# Reading a Nanobody Interface on a PPM-Type Phosphatase Domain

The surface covered here is part greasy, part acidic: helices bearing aromatic, aliphatic and glutamate side chains, bordered by loops with more of the same. It belongs to a PPM-type phosphatase domain-containing protein from a Chloroflexota bacterium, and the binder is a nanobody. Structures and outcomes alike are computed: a structure prediction model supplies the poses, and its scoring of the interface supplies every effect on binding. Nothing here is measured.

Target sequence: MLWLGQFGIADGKAQEETPWVGVFPDETRGPEASDLLLIVQPATAESVEFCSELKEAVGSVFHKSKLSLTGGLLRALREAHENLREWNRKSLKEHWVAAGISCAAVRGNEVYLAQVAPAGAAFYRTSEIRQVRPQLADALEPLGMFDEFWPEFSLFEMEEGDRLLLMTPGLAQSLPEEGLAGSLALPADEVLPAVYRQANALPDCGAVLIAALPSLEGDVEEPSAKLIADG

Starting nanobody: QVQLQESGGGLVQAGGSLRLSCAASAAKTTPFFMGWYRQAPGKERAAAAAAYKSGSAAAADSVKGRFTISRDNAKNTVYLQMNSLKPEDTAVYYCAANYGLLTGDLYWGQGTQVTVSS

Backbone model:
Amino acid sequence: MLWLGQFGIADGKAQEETPWVGVFPDETRGPEASDLLLIVQPATAESVEFCSELKEAVGSVFHKSKLSLTGGLLRALREAHENLREWNRKSLKEHWVAAGISCAAVRGNEVYLAQVAPAGAAFYRTSEIRQVRPQLADALEPLGMFDEFWPEFSLFEMEEGDRLLLMTPGLAQSLPEEGLAGSLALPADEVLPAVYRQANALPDCGAVLIAALPSLEGDVEEPSAKLIADG
Amino acid sequence: QVQLQESGGGLVQAGGSLRLSCAASAAKTTPFFMGWYRQAPGKERAAAAAAYKSGSAAAADSVKGRFTISRDNAKNTVYLQMNSLKPEDTAVYYCAANYGLLTGDLYWGQGTQVTVSS
């Protein structure tokens, strides 16, 4: 059972809707249902006002796709990239739009993560944190900036007690690893409030939490925590 | 259907000035982007100056300091003040607007001729 939660801060205020956080539940029901959760990071000041359009386009393309989860993620990111490239080719350099993104497709206990820098995430298991972000070279190659794009994919098979936290990069950089581990160890519904208290000085940021809850063994299906959190 | 109405083009002597304006009609919302593109004889259409709804304005290097763009969001209108005109500025000037960057679609005006004589 995966618990899903999020928060967003825009203009220094927590809000239900922010440009940087997207939650796109699968409205179909059944074992193949897959929710999409994402974090968008503008790569330039000019990109800030277009993040909402970007997240909506990625969500729409992903859910209209009839591909595998990784194929759907790739298609959604590639289309967004190509459309931003087309725009940037027609516009003045000062007006180029580019963004990093973390996209998590959730099905059952599996999380397929695709990232384009700038992006940040942390995986917590057994009191240890692993930073999950595009390496490298860190060539900041955000969506829209160059002809090529190289999304990085990760698969997480979530086990009881696991946490995956997607964050805007500024939030990730502002959180000491020890304090973040303490927050991720909390009960699922307390993690994001704890992270939020550490983020309150940031004018624009967001986070998404995917937490694996204990489930009952055996034949009985129990009611569980809501999978979609309010922001 | 969005329509862009351009005005202000014409013939002018080198060193002179012109002011172009363009209004977006039939639109229900403020365009995210409005700008001026120009196409000189034998060349490709290129951005000359543009502004986002936020007020972020930019101009191509070849016209910086001479061209000033301004925008009235309440009227969905963009203005291009063109000073110190040179013969190289001779082109058809097109107004453009965009309501969604990820669609890739620009709405275009019909163009207005600017001719700068030496």
């Amino acid at each position: 059972m995966l618990w899903l939660g999020q928060f967003g801060i825009a203009d220094g205020k927590a809000q239900e809707e922010t440009p940087w956080v997207g939650v796109f539940p699968d409205e179909t029901r059944g074992p193949e249902a897959s929710d999409l959760l994402l974090i968008v990071q503008p790569a330039t000041a000019e990109s800030v006002e277009f993040c909402s359009e970007l997240k909506e386009a990625v969500g729409s393309v992903f859910h209209k796709s009839k591909l595998s989860l990784t194929g759907g993620l790739l298609r959604a990111l590639r289309e967004a990239h190509e459309n931003l490239r087309e725009w940037n080719r027609k516009s003045l350099k000062e007006h180029w739009v580019a963004a990093g993104i973390s996209c998590a497709a959730v099905r059952g206990n599996e999380v397929y993560l695709a990232q384009v820098a700038p992006a940040g995430a942390a995986f917590y298991r057994t009191s240890e944190i692993r930073q999950v972000r595009p390496q490298l070279a860190d060539a900041l190659e955000p969506l829209g900036m160059f002809d090529e794009f190289w999304p990085e994919f990760s698969l997480f098979e979530m086990e009881e007690g696991d946490r995956l936290l997607l964050m805007t990069p500024g939030l990730a950089q502002s959180l000491p690893e020890e304090g973040l581990a303490g927050s991720l160890a909390l009960p699922a519904d307390e993690v994001l409030p704890a992270v939020y208290r550490q983020a309150n000085a940031l004018p624009d940021c967001g986070a998404v939490l995917i937490a694996a809850l204990p489930s009952l063994e055996g034949d009985v299906e129990e009611p569980s925590a809501k999978l979609i959190a309010d922001g | 259907q969005v329509q862009l109405q351009e005005s202000g083009g014409g013939l002018v002597q080198a060193g002179g000035s012109l002011r172009l304006s363009c209004a977006a009609s039939a639109a229900k919302t403020t365009p995210f982007f409005m700008g001026w593109y120009r196409q000189a004889p034998g060349k490709e259409r290129a951005a000359a100056a543009a502004a986002y709804k936020s007020g972020s304005a930019a101009a191509a290097d070849s016209v910086k300091g001479r061209f000033t763009i301004s925008r009235d969001n309440a009227k969905n209108t963009v203005y291009l003040q063109m000073n110190s005109l040179k013969p190289e500025d001779t082109a058809v000037y097109y107004c453009a607007a965009n309501y969604g960057l990820l669609t890739g679609d620009l709405y275009w005006g019909q163009g207005t001729q600017v001719t700068v004589s030496s």

Residue numbers simply count along each chain as shown, not by an antibody numbering scheme.

On the target, helices supply E46, E49, F50, E53, L54, A57, A80, N83, L84, E86, W87 and K90, and loops add S91, L92, E94, H95 and V97. In the starting model, the binder's F33, N98, L101 and L106 all rest against target W87. Binder L102 sits among target E53, L54, N83 and L84, while binder Y52 reaches F50, W87 and H95. At the edge, binder K64 forms a salt bridge with target E94.

## Around target W87 and F50

Binder N98, in CDR3, lies against target W87. What happens with the mutation N98I, which trades a polar side chain for a greasy one? Predicted binding is weaker, so N98 stays. I98 still touches W87, but elsewhere binder A58 loses its contact with target L92, and the L102 backbone loses its hydrogen bond to N83. Since the local contact survives, those losses may matter more than anything at position 98 itself, though the contacts do not settle it.

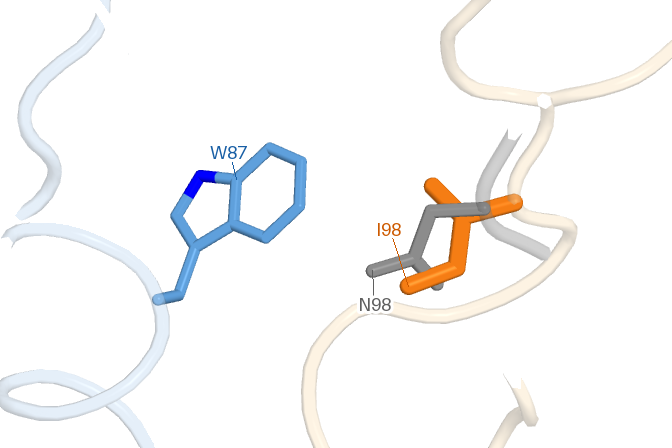
N98I beside target W87, with the old side chain in gray, the new one in orange and the target in blue. Here and below, any dashes link polar atoms that lie close in one sampled model; the description keeps to bonds found in a majority of the models.

The next variant carries two mutations, F32A in CDR1 and L101P in CDR3. F32 rests on target F50; L101 touches F50, W87 and V97, and its backbone hydrogen-bonds to E53. Does the pair help or hurt? It scores above the starting design and becomes the best design so far, so A32 and P101 are carried forward. A32 only grazes F50, while P101 keeps all three side-chain contacts but not the backbone hydrogen bond. Binder Y52 now also touches E49 and lies against W87, and L102 reaches A80, though its backbone bond to N83 is gone. One nonpolar residue replacing another at 101 plausibly suits this greasy patch, but the two mutations cannot be credited separately.

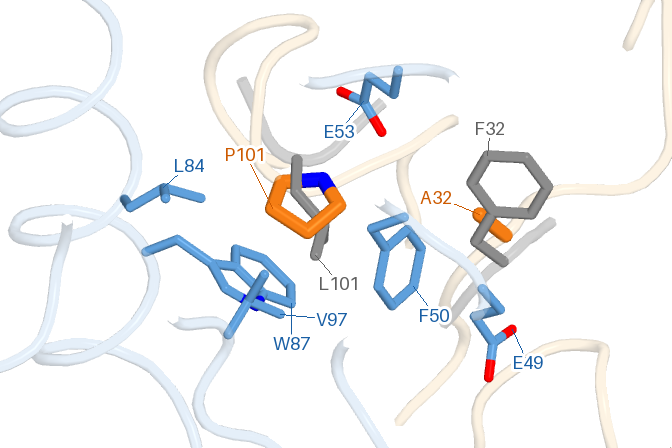
L101P and F32A near target E49, F50, E53, L84, W87 and V97.

Binder L106, also in CDR3, touches target W87. Would methionine, in L106M, do the same job? Just about: the variant scores level with the best design so far, which remains unchanged. M106 still meets W87, although binder Y52 loses its own packing there. Both side chains are nonpolar and similar in size, which probably explains the small effect.

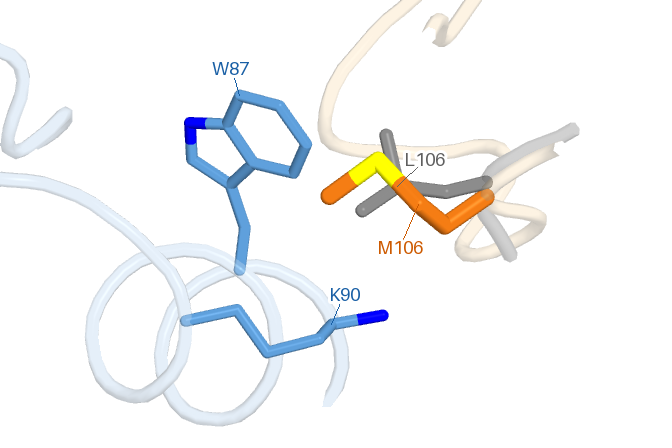
L106M near target W87 and K90.

## From the L54 and L84 cluster to H95

In the best design so far, binder L102 nestles among target E53, L54, A80 and L84, with its backbone hydrogen-bonded to E53. Does a larger ring, L102F, fill this region better? The mutation is computed to be unfavorable, and L102 is kept. Yet F102 holds every one of those contacts and adds A57 and N83. The cost appears around it: binder A58 leaves L92, P101 leaves V97, and the T103 backbone loses a hydrogen bond to E53. The ring's extra bulk may disturb its neighbors, a reminder that more contacts at one position need not mean stronger predicted binding.

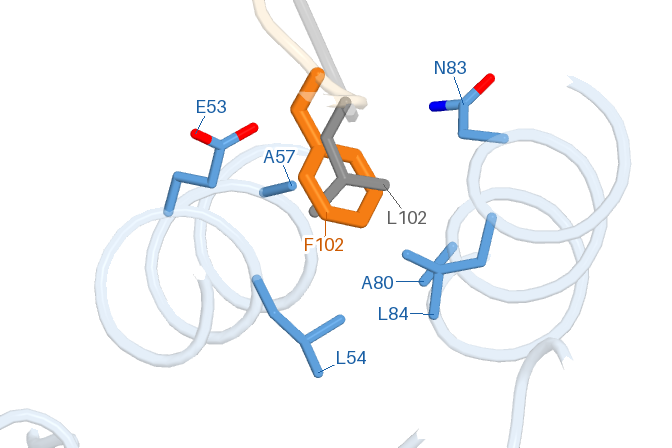
L102F among target E53, L54, A57, A80, N83 and L84.

Two CDR2 mutations come together next, A51L and Y52H. A51 merely brushes target H95. Y52 does far more: it lies against E49, F50, W87 and H95, and its side chain hydrogen-bonds to W87 and to the backbone of H95. Can leucine and histidine take over? This variant scores below the best design so far, and neither mutation is kept. L51 does little more than A51 did. H52 gains a hydrogen bond to E49 and still touches E49 and F50, but it loses W87 and H95. Histidine's smaller, more polar ring may cover less of this surface, though the result belongs to the pair.

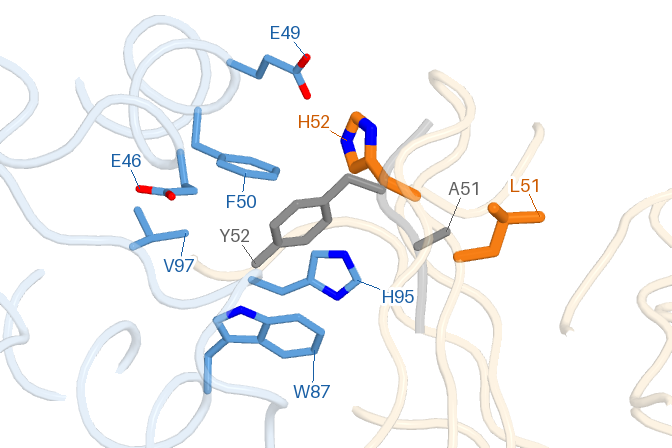
Y52H and A51L near target E46, E49, F50, W87, H95 and V97.

## The middle of CDR3 and its CDR2 neighbor

Binder G104 has no steady contact with the target. What does a side chain bring here, in the mutation G104P? Predicted binding is stronger, and with P104 carried forward this variant becomes the best design so far. P104 rests against target N83, E86 and W87, and its backbone hydrogen-bonds to K90. Binder L102 also reaches A57 and regains its backbone bond to N83. There are costs: A58 loses L92 and H95, the T103 backbone loses E53, and D105 ends up near E86, negative beside negative. A likely reason for the net gain is that proline offers nonpolar surface to W87 where glycine offers almost none.

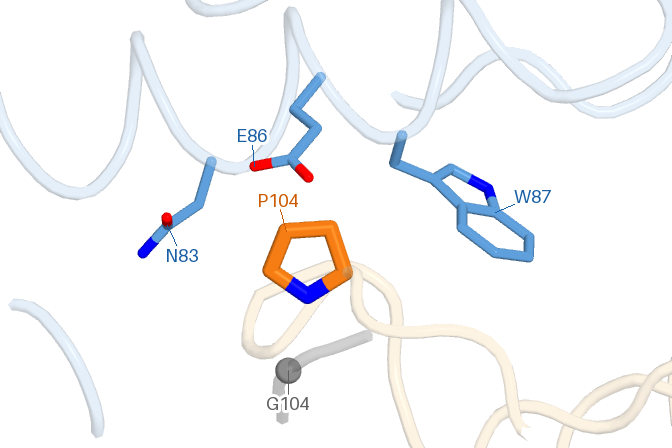
G104P near target N83, E86 and W87.

Y52 now stands alone for testing. Its ring touches target E49, F50, W87 and H95, and its side chain makes hydrogen bonds to W87 and to the H95 backbone. How much depends on its hydroxyl, which Y52F removes? Very little, it seems: predicted binding is about the same, and the best design so far still carries tyrosine. F52 loses both hydrogen bonds and the contact with W87, yet stays against E49, F50 and H95. The aromatic ring probably matters more here than the polar group.

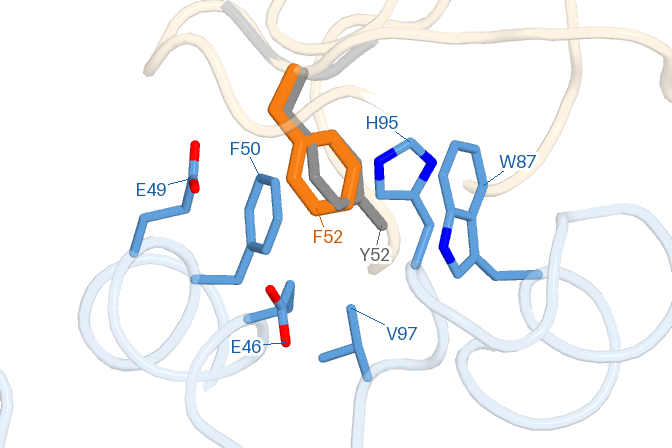
Y52F near target E46, E49, F50, W87, H95 and V97.

Back at binder L102, the side chain now touches target E53, L54, A57, A80 and L84, and its backbone bonds to E53 and N83. If phenylalanine was too much, is the shorter valine of L102V a better fit? Predicted binding is far weaker, so leucine remains. V102 has no steady contact with the target at all. Valine's smaller side chain probably cannot fill the space that leucine does.

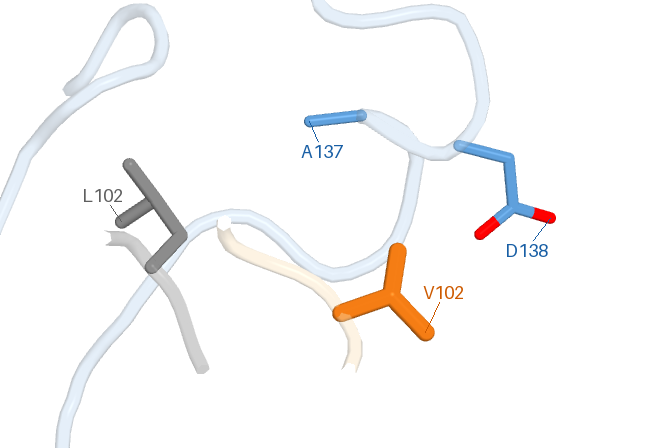
L102V, with the old binder laid onto the new pose and target A137 and D138 drawn.

## Along CDR2 and the acidic side

Binder A59 makes only slight contact with target L92. Is there room for a large aromatic side chain, as in A59W? The mutation is computed to be strongly unfavorable, and A59 is retained. The model finds no placement for W59 that can be trusted, so there are no new contacts to interpret. Tryptophan's sheer size is a reasonable suspect.

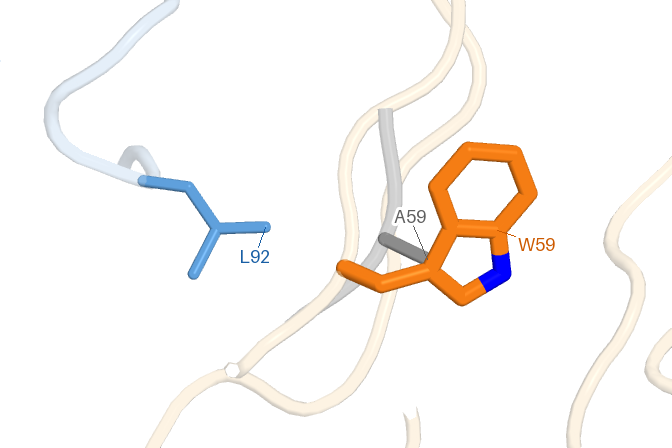
A59W near target L92.

P104D and D105E are tried together. P104 touches target N83, E86 and W87 and bonds through its backbone to K90; D105 sits near E86, sharing its negative charge. Does an acidic pair suit this spot? It scores far below the best design so far, which keeps P104 and D105. Neither D104 nor E105 holds a steady contact, even though A58 recovers L92 and H95 and the T103 backbone recovers E53. Adding negative charge near E86 is likely unhelpful, but the two mutations cannot be told apart.

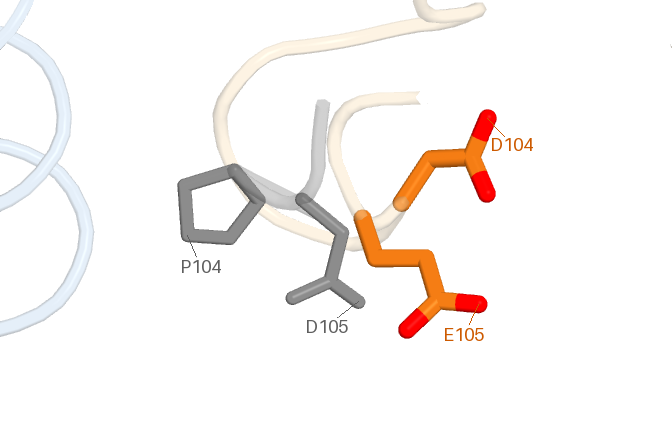
P104D and D105E, with the old binder laid onto the new pose and no target residue close enough to be drawn.

Another pair joins S54R to L106I. S54 hydrogen-bonds to target E49, and L106 touches W87 and K90. Arginine could in principle attract the glutamate; does it? Predicted binding is much weaker, and both original residues stay. R54 makes no steady contact, I106 keeps K90 but not W87, and the P104 backbone loses its bond to K90. The lost nonpolar contact with W87 may contribute, but the damage cannot be assigned to either mutation.

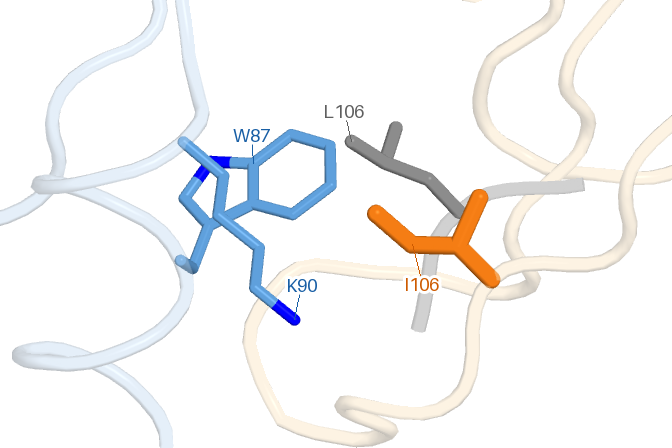
L106I near target W87 and K90.

## Across CDR3, CDR1 and the E94 loop

P101 rests on target F50, W87 and V97, while P104 covers N83, E86 and W87 and bonds to K90 through its backbone. What if both prolines go, through P101Y and P104Q? The variant scores far below the best design so far, so the prolines remain. Y101 does gain a hydrogen bond to E49, contacts with E49 and F50, and a backbone bond to E53. Q104, however, keeps only the backbone bond to K90, and the whole pose shifts. Lost nonpolar cover over W87 is a plausible cause, with the two changes inseparable.

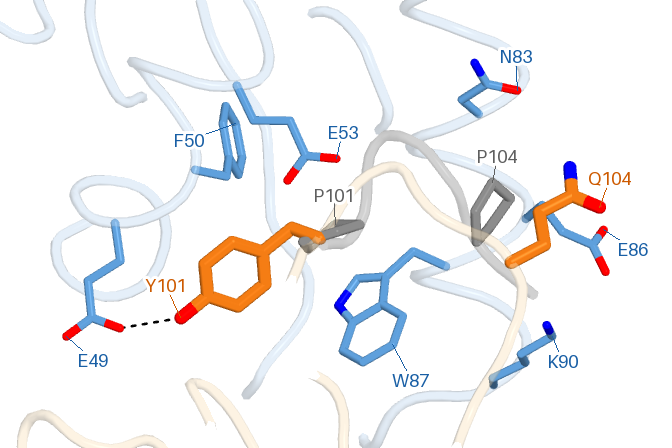
P101Y and P104Q near target E49, F50, E53, N83, E86, W87 and K90.

Binder F33, in CDR1, lies against target W87. Can a small, charged residue replace its ring, as in F33D? Predicted binding is far weaker, and F33 stays. D33 still touches W87, but Y52 loses its hydrogen bond to that residue and L106 loses contact with it. New contacts from S56 to H95 and from A58 to L92 and H95 do not compensate. A negative charge is probably a poor partner for this aromatic surface.

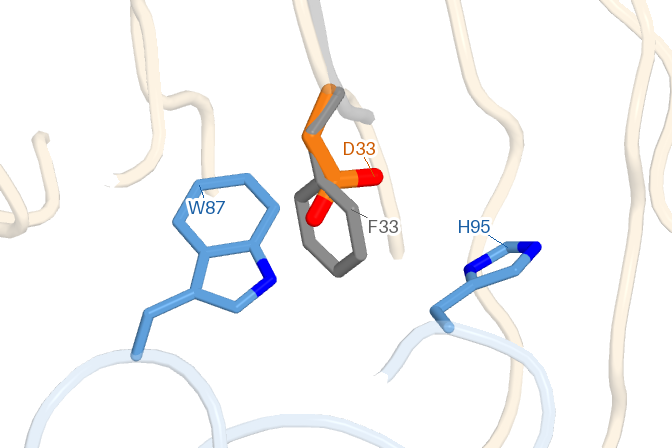
F33D near target W87 and H95.

Position 102 poses one more question. Leucine fills the space among target E53, L54, A57, A80 and L84; could L102Y pair a ring with a polar hydroxyl there? It is computed to be highly unfavorable, and leucine is kept. No reliable placement emerges for Y102, so its contacts cannot be read. Extra size and polarity in a largely greasy spot are the likely problem.

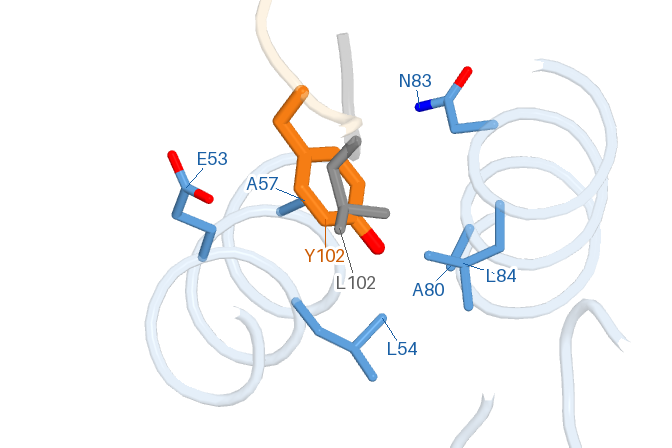
L102Y near target E53, L54, A57, A80, N83 and L84.

A58G and D105K arrive together. A58 touches target E94, and D105 sits close to E86, like charge by like charge. Since lysine would reverse that charge, does the pair improve matters? Predicted binding is far weaker, and neither mutation is adopted. The model gives no dependable position for G58 or K105. Charge alone would have favored lysine, so the contacts leave this result unexplained.

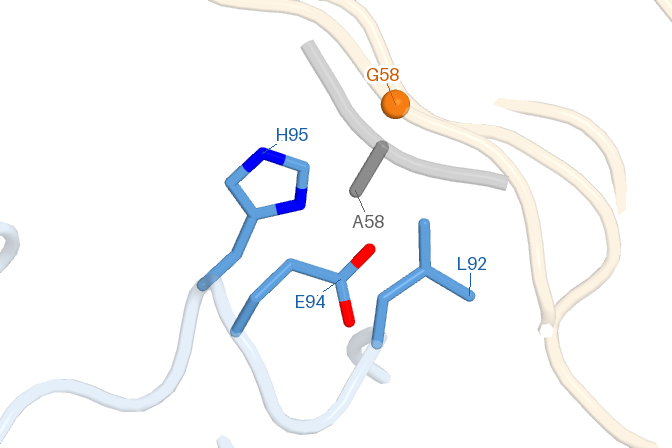
A58G near target L92, E94 and H95.

## The resulting interface

The overall best is the starting nanobody with F32A, L101P and G104P. Its predicted binding is far stronger than the starting design's, and its modelled interface is confident.

Final nanobody: QVQLQESGGGLVQAGGSLRLSCAASAAKTTPAFMGWYRQAPGKERAAAAAAYKSGSAAAADSVKGRFTISRDNAKNTVYLQMNSLKPEDTAVYYCAANYGPLTPDLYWGQGTQVTVSS

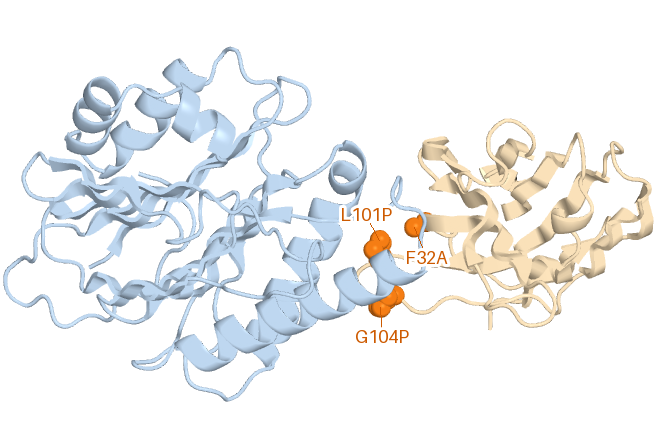
The whole final complex, with the target in pale blue, the binder in pale orange and the side chains that differ from the start as orange spheres.

## What this surface wants from a binder

The predictions favor nonpolar and aromatic cover over target W87 and F50. Binder position 33 wants its aromatic ring rather than an acid. Position 52 also seems to want a ring, with the tyrosine hydroxyl dispensable; histidine fared worse, but only alongside A51L.

Position 102 is the most exacting: it favors leucine, with valine, phenylalanine and tyrosine all predicted to be worse. Position 106 accepts leucine or methionine, while isoleucine was tried only beside S54R. At 98, asparagine is preferred to isoleucine.

Proline suits position 104 better than glycine. It also works at 101, although its arrival there coincided with F32A. The replacements that failed at these two positions always came in pairs, so their individual costs remain open.

The predictions advise against bulk at position 59 and, more tentatively, against extra negative charge near E86. Opposite charge is no guaranteed remedy: arginine at 54 and lysine at 105 both appeared in much weaker variants, though never alone. The K64 salt bridge with E94 persists in the final model, but its value was never tested.